# Minibinder variants against an Activator of Hsp90 ATPase homologue domain

The target is the bacterial Activator of Hsp90 ATPase homologue 1/2-like C-terminal domain-containing protein.

Target sequence: MNANNTSTADREIRVTRIFDAPRDLVFRMWTDPEHVIHWWGPKGFTNTFETMDVKPGGIWKFIMHGPDGTDYPNLIVFLEVVRPEKLVYKHGSDMKDHPGDFHVTVLFSEQNGKTILDMTMLFNTAQQRNETVEKYGAIEGLNQTMDRLVEYLAKQKG

Starting binder: SRYRRLLEELEALFNETKRYAAEVGMFPFIAHFLAQAKRLLQEMRRMIDEGASEEEIGRYVESEEFRSKMRHLAELREFLKAMR

Modelled complex:
């Protein structure tokens, strides 16, 4: 039975990806600053980290550098960290609450030596979710980011 | 020329939108969109600086891709401005 008709379903982007790697490794790629800095962001983006403290209440503050030289400050507040199976965080630009902030839940499970990653992004309104998908290329940008993780994992296994 | 003036106006729109995004909150999806918009403006600037004909520049800026991206950029600016 599909649960897409919950009260929050129209405000969500949901993605499932399968990675050819153990769960502990994939979880580490998301939580170790020496790894996440290399794959985070759409194609052509690089990162500079100020701090990354992966614990409940911890802060990840960083700048995404666009391929055109434009800088985008970002701040993530971790809400839940259950190693190696769950991350919950709020994505924004500073410590204040903004209408554009959104929550992300990432679930990691393992089957047959591979990782199933289920990611849910929850927006404040359905309008915000729909504009992000329809006008701003959210699915394309997210797929590029996940593809970079696939590429990075392949290098780690060699 | 008229296209250099248009380019300057669109670059001002882009810079203002980026500033508002930094004030309100930036998420990866808006950054991706802004990078795409900037690439279109950089190509327009290249064409002008290299002396492309008005016909060539006109076809470029009248393309659906260019027009749609600039329209969405203006809408994003207004959306971000209202979120303050």
């Amino acid at each position: 039975m599909n649960a897409n008709n919950t009260s929050t379903a129209d405000r969500e982007i949901r993605v499932t990806r399968i990675f050819d790697a153990p769960r502990d490794l994939v979880f580490r790629m998301w939580t170790d600053p020496e790894h996440v800095i290399h794959w985070w962001g759409p194609k052509g983006f690089t990162n500079t980290f100020e701090t990354m403290d992966v614990k409940p209440g911890g802060i990840w503050k960083f700048i995404m550098h666009g391929p055109d030289g434009t800088d985008y400050p970002n701040l993530i507040v971790f809400l839940e960290v259950v190693r190696p199976e769950k991350l919950v965080y709020k994505h924004g630009s500073d410590m204040k609450d903004h209408p554009g902030d959104f929550h992300v839940t990432v679930l990691f499970s393992e089957q047959n030596g591979k990782t199933i990653l289920d990611m849910t992004m929850l927006f404040n309104t359905a309008q915000q979710r729909n504009e992000t998908v329809e006008k701003y290329g959210a699915i394309e940008g997210l797929n590029q980011t996940m593809d970079r993780l696939v590429e990075y994992l392949a290098k780690q296994k060699g | 020329s008229r296209y250099r003036r248009l380019l300057e106006e669109l670059e001002a729109l882009f810079n203002e939108t980026k500033r508002y995004a930094a004030e309100v909150g930036m998420f990866p999806f808006i950054a991706h969109f802004l990078a795409q918009a900037k690439r279109l403006l950089q190509e327009m600037r290249r064409m002008i600086d290299e002396g492309a004909s008005e016909e060539e520049i006109g076809r470029y800026v009248e393309s659906e891709e260019f027009r749609s991206k600039m329209r969405h950029l203006a809408e994003l600016r207004e959306f971000l401005k209202a979120m303050r």

All structures and binding outcomes here are computational predictions, not measurements.

## Binder helices 2 and 4

The first trial changes binder phenylalanine 33 to methionine, and the predicted consequence for complex formation is a loss. Phe33, in helix 2, rests against target Tyr136, and methionine keeps that contact. A flexible chain probably fits the tyrosine less well than a flat aromatic ring does. Phe33 stays.

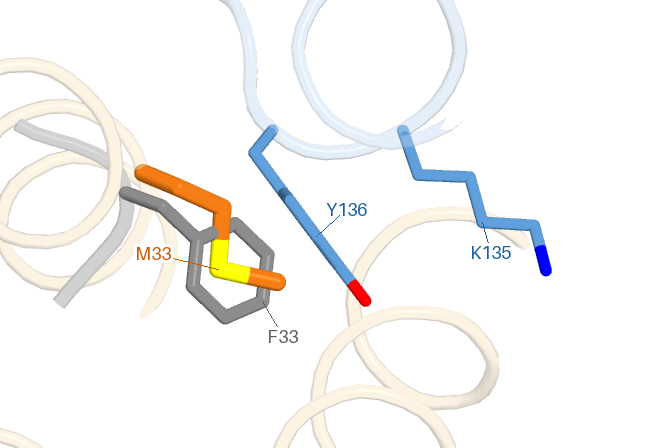
Phenylalanine 33 to methionine beside target Lys135 and Tyr136, with the old side chain gray, the new one orange and target residues blue. Dashes in these pictures mark polar contacts in a single prediction; the description keeps to bonds found in a majority of the models.

Predicted binding strength for the glutamine 42 to histidine variant seems level with the running best, still the starting design. Neither side chain makes a lasting target contact from this helix 2 position, which may explain the indifference. Gln42 is retained.

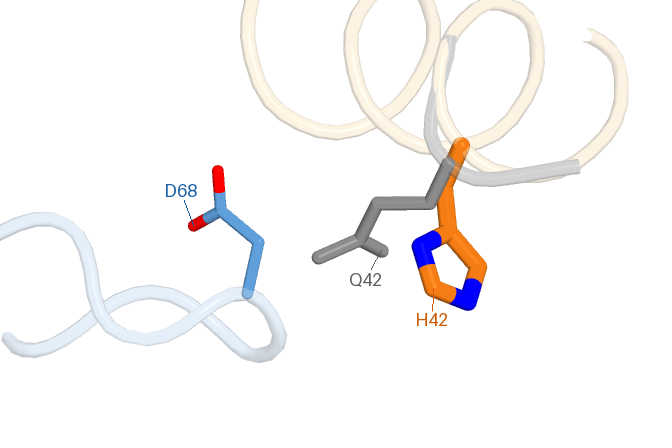
Glutamine 42 to histidine, shown with target Asp68.

Swapped into the running best, the leucine 76 to glutamate replacement severely impairs modelled binding. Leu76, in helix 4, lies against target Tyr136. Glutamate still touches that tyrosine and adds a hydrogen bond to it, while binder Phe29 loses target Phe123 and gains Tyr136. The cost of burying a charge likely outweighs the new contacts, and Leu76 stays.

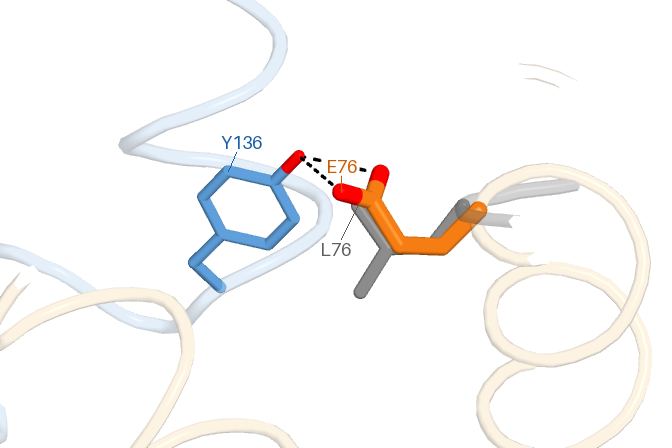
Leucine 76 to glutamate, shown with target Tyr136.

## The binder loop and helix 2

The methionine 26 to phenylalanine variant is predicted to bind about as strongly as the running best. Met26, in the loop before helix 2, leans on target Tyr72, whereas phenylalanine finds no consistent partner. That contact appears to contribute little here, and the replacement is not kept.

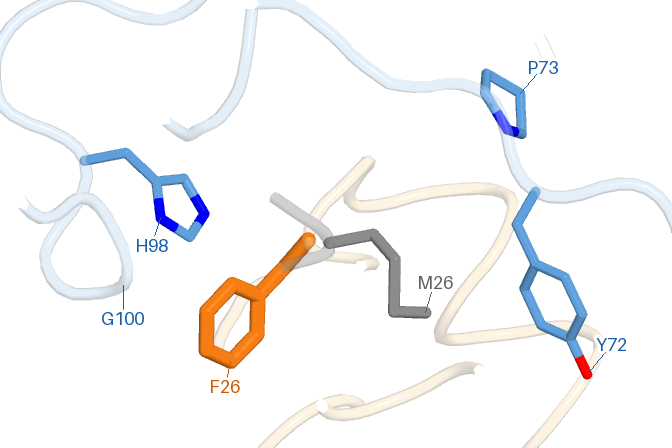
Methionine 26 to phenylalanine, with target Tyr72, Pro73, His98 and Gly100.

For binder phenylalanine 33 to lysine, the computed consequence is a large loss of binding. Lysine maintains contact with target Tyr136 and forms a salt bridge with target Glu140; elsewhere, binder Met26 leaves target Tyr72. The ion pair is apparently a poor substitute for an aromatic ring at this position, so Phe33 remains.

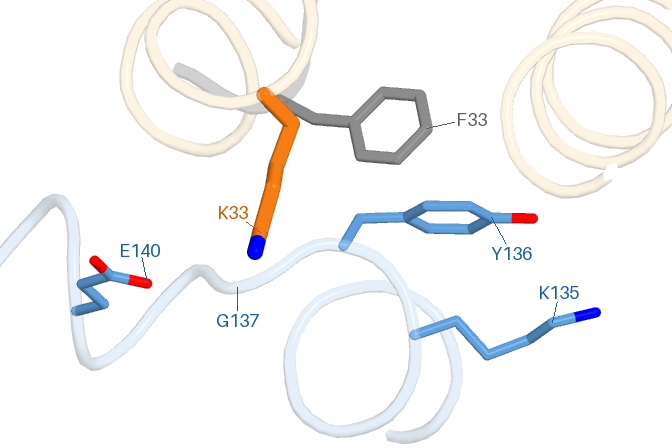
Phenylalanine 33 to lysine, with target Lys135, Tyr136, Gly137 and Glu140.

Expected affinity for the proline 28 to valine variant is about level with the running best. At the start of helix 2, both residues nestle against target His91 and Phe102, although contacts in the neighboring binder loop rearrange. A compact nonpolar side chain seems sufficient, with no special need for proline's ring. Pro28 is retained.

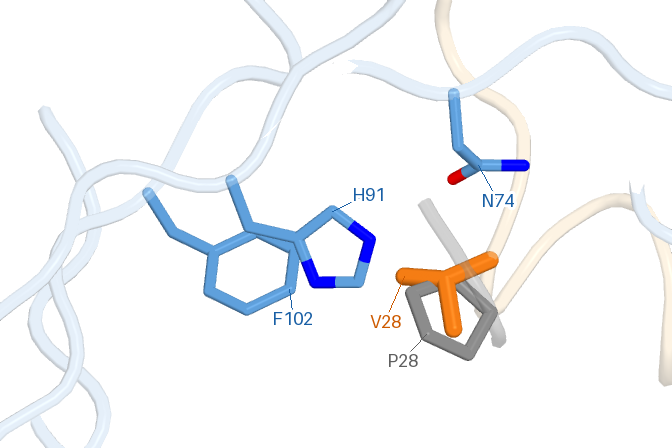
Proline 28 to valine, with target Asn74, His91 and Phe102.

## Binder helix 4 and the loop

Introduced into the running best, glutamate 75 to tryptophan leaves predicted binding essentially unaltered. Glu75, in helix 4, forms a salt bridge with target Lys135, while tryptophan lies against that lysine. The binder also shifts, gaining backbone hydrogen bonds to target His98 and Gly100, so gains and losses may cancel. Glu75 stays.

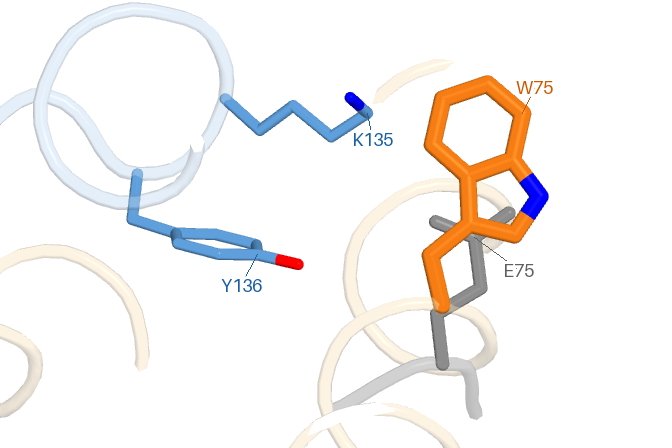
Glutamate 75 to tryptophan, with target Lys135 and Tyr136.

The phenylalanine 79 to leucine variant is modelled to bind about as tightly as the running best. Phe79, in helix 4, has no stable target contact in this design, and leucine only grazes target Tyr136. Little seems to be at stake for either side chain, and Phe79 stays.

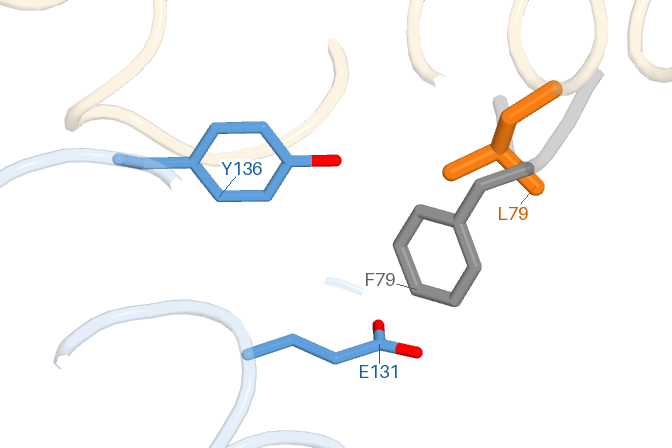
Phenylalanine 79 to leucine, with target Glu131 and Tyr136.

Changing binder glycine 25 to histidine makes no appreciable difference to predicted complex formation. The loop glycine just reaches target Ser93, and histidine brushes target Gly92 and Ser93. There appears to be room for a side chain but little for it to grip. The replacement is not carried forward.

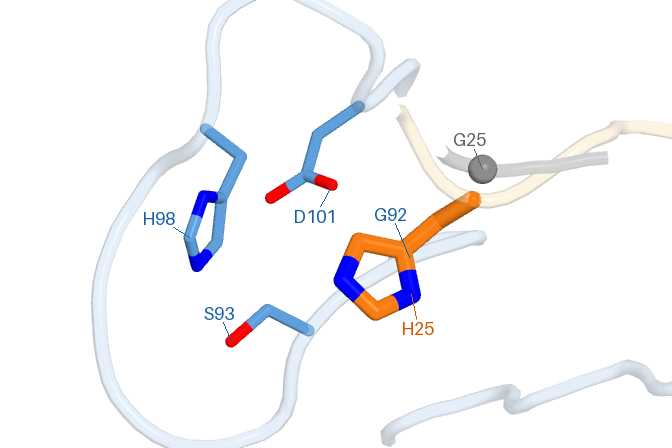
Glycine 25 to histidine, with target Gly92, Ser93, His98 and Asp101.

## Binder helices 2 and 1

Computed binding strength for the arginine 39 to leucine variant is higher than for the running best. Arg39, in helix 2, has no settled partner, whereas leucine sits against Pro67 and Asp68 in a target loop. Binder Ala35 also gains contact with Asp68, and binder Gln42 hydrogen-bonds to that aspartate's backbone. Leucine plausibly suits the nonpolar proline ring and helps the helix settle along the loop. This variant becomes the running best.

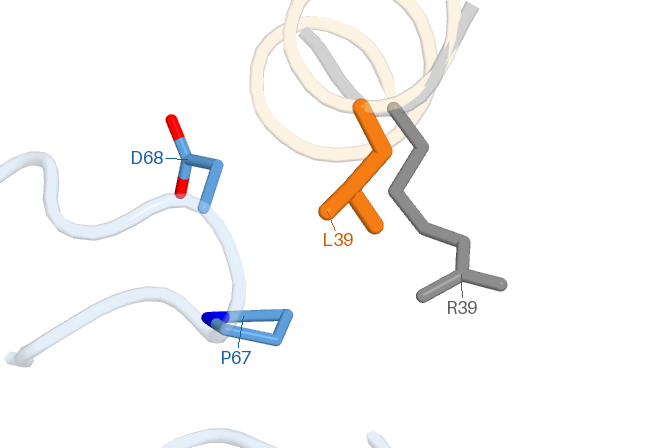
Arginine 39 to leucine, with target Pro67 and Asp68.

Added to the running best, which now carries Leu39, glutamine 36 to arginine does not noticeably alter modelled binding. Gln36, in helix 2, makes only glancing contact with target Glu140, and arginine turns this into a salt bridge. The attraction may be offset by the cost of stripping water from both charges. Gln36 stays.

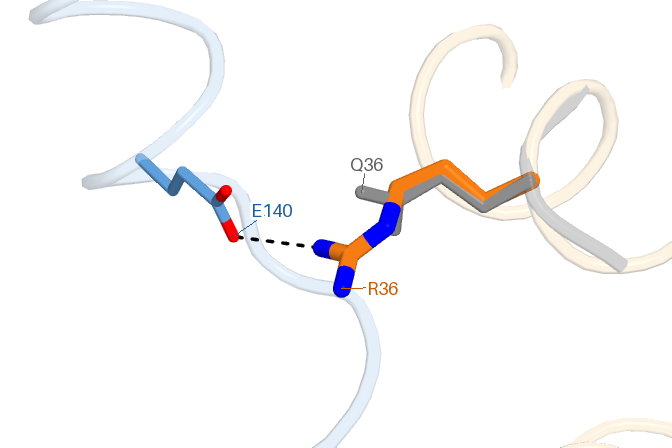
Glutamine 36 to arginine, shown with target Glu140.

The phenylalanine 14 to tryptophan variant is expected to bind more strongly than the running best. From helix 1, Phe14 only skims target Asp68, Thr70 and Tyr72, while tryptophan makes firm contact with Thr70. Binder His32 also gains a hydrogen bond to target Glu140. The larger ring probably spans a gap that phenylalanine leaves open. Trp14 joins Leu39 in the running best.

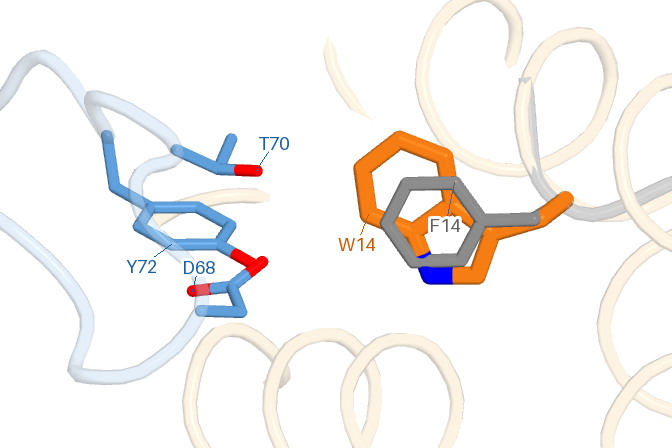
Phenylalanine 14 to tryptophan, with target Asp68, Thr70 and Tyr72.

For binder lysine 18 to histidine, the predicted effect on complex formation is negligible. Lys18, one helical turn from Trp14, touches target Thr70, and histidine reaches target Tyr72 as well. The contacts do not explain why the extra partner brings no benefit. Lys18 is retained.

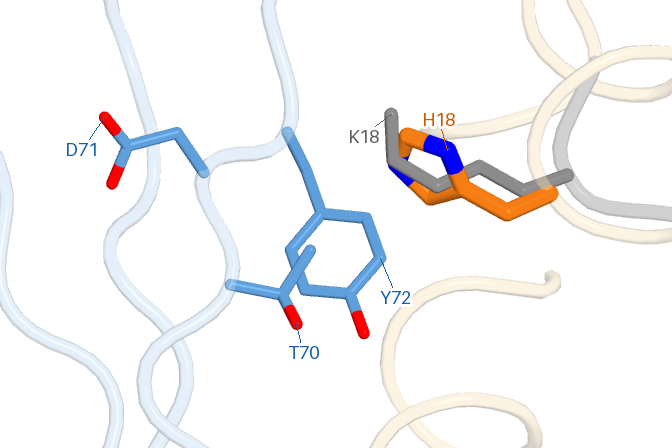
Lysine 18 to histidine, with target Thr70, Asp71 and Tyr72.

## From binder helix 1 through the loop into helix 2

Modelled affinity for the valine 24 to phenylalanine variant seems on a par with the running best. Val24, at the end of helix 1, shares a hydrogen bond between its backbone and that of target Gly100. Phenylalanine instead rests on target His98, which looks like an even trade. Val24 stays.

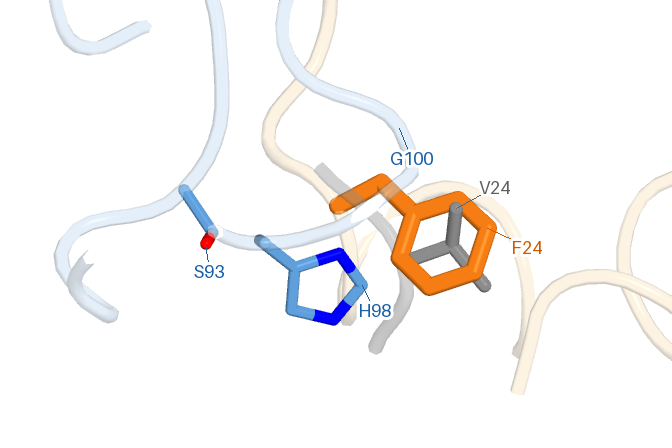
Valine 24 to phenylalanine, with the old binder laid onto the new pose beside target Ser93, His98 and Gly100.

Placed in the running best, phenylalanine 33 to arginine weakens predicted binding. Arginine preserves the contact with target Tyr136 and hydrogen-bonds to the backbone of target Lys135, but binder His72 loses its own bond to that backbone. As with methionine and lysine, a flexible chain seems unable to match the ring's fit. Phe33 is kept.

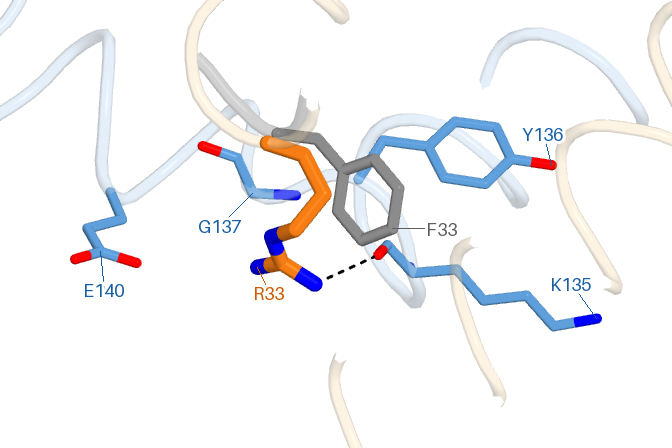
Phenylalanine 33 to arginine, with target Lys135, Tyr136, Gly137 and Glu140.

The phenylalanine 27 to asparagine variant is computed to bind more strongly than the running best. In that design, Phe27 in the binder loop lies on target Tyr72 and Pro73; asparagine meets target Phe102 instead. Binder Trp14 and Lys18 now reach Tyr72, and binder Met26 reaches Pro73, although hydrogen bonds to target His98, Gly100 and Glu140 disappear. Removing the bulky ring may let its neighbors close in on the target. Asn27 is carried forward.

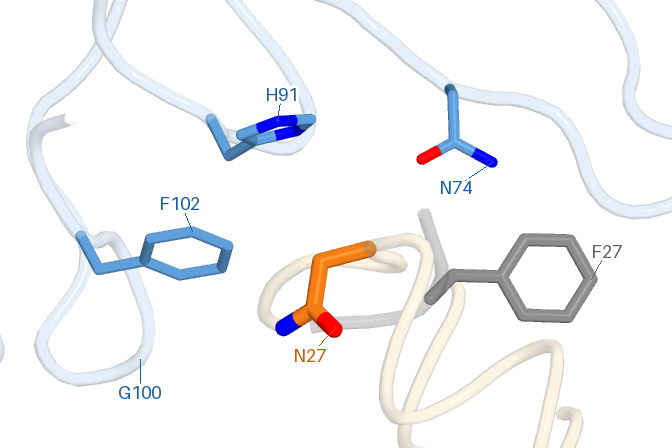
Phenylalanine 27 to asparagine, with the old binder laid onto the new pose beside target Asn74, His91, Gly100 and Phe102.

## The whole interface

The best design overall combines Trp14, Asn27 and Leu39. Its interface is modelled with confidence, and its predicted binding is far better than that of the starting design.

Final binder: SRYRRLLEELEALWNETKRYAAEVGMNPFIAHFLAQAKLLLQEMRRMIDEGASEEEIGRYVESEEFRSKMRHLAELREFLKAMR

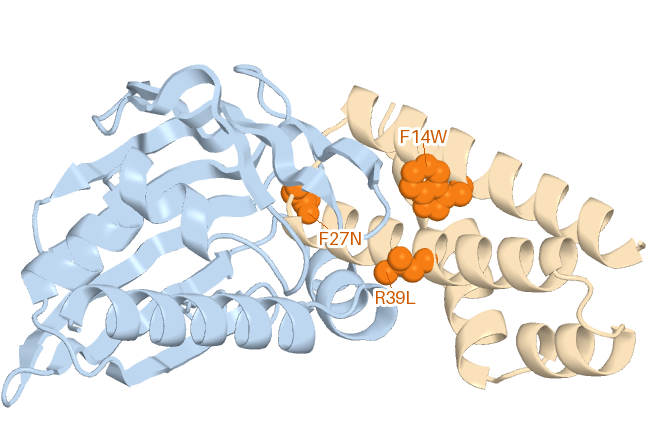
The final complex, with the target pale blue, the binder pale orange and the side chains that differ from the start as orange spheres.

The predictions favor a largely nonpolar face on binder helix 2 as the center of the interface. Phe29 sits among target Phe102, Met121, Phe123, Thr132, Ala138 and Leu142, while binder Ala31, Leu34 and Ala35 meet target Tyr72, though no trial tests these positions. Binder position 28 accepts either proline or valine. Target Tyr136 is best served by an aromatic ring at binder position 33 and a nonpolar leucine at 76.

Along the target stretch from Pro67 to Pro73, the predictions favor leucine at binder position 39 and the broad ring of tryptophan at 14. At binder position 27, the smaller asparagine is preferred to phenylalanine, perhaps because it leaves other side chains room to reach this stretch.

The replacements to avoid are flexible or positively charged side chains at 33 and a negative charge at 76, even when they add a hydrogen bond or salt bridge. Extra bulk at binder positions 24, 25, 26 or 75 brings no predicted gain, and neither does a salt bridge from position 36 to target Glu140.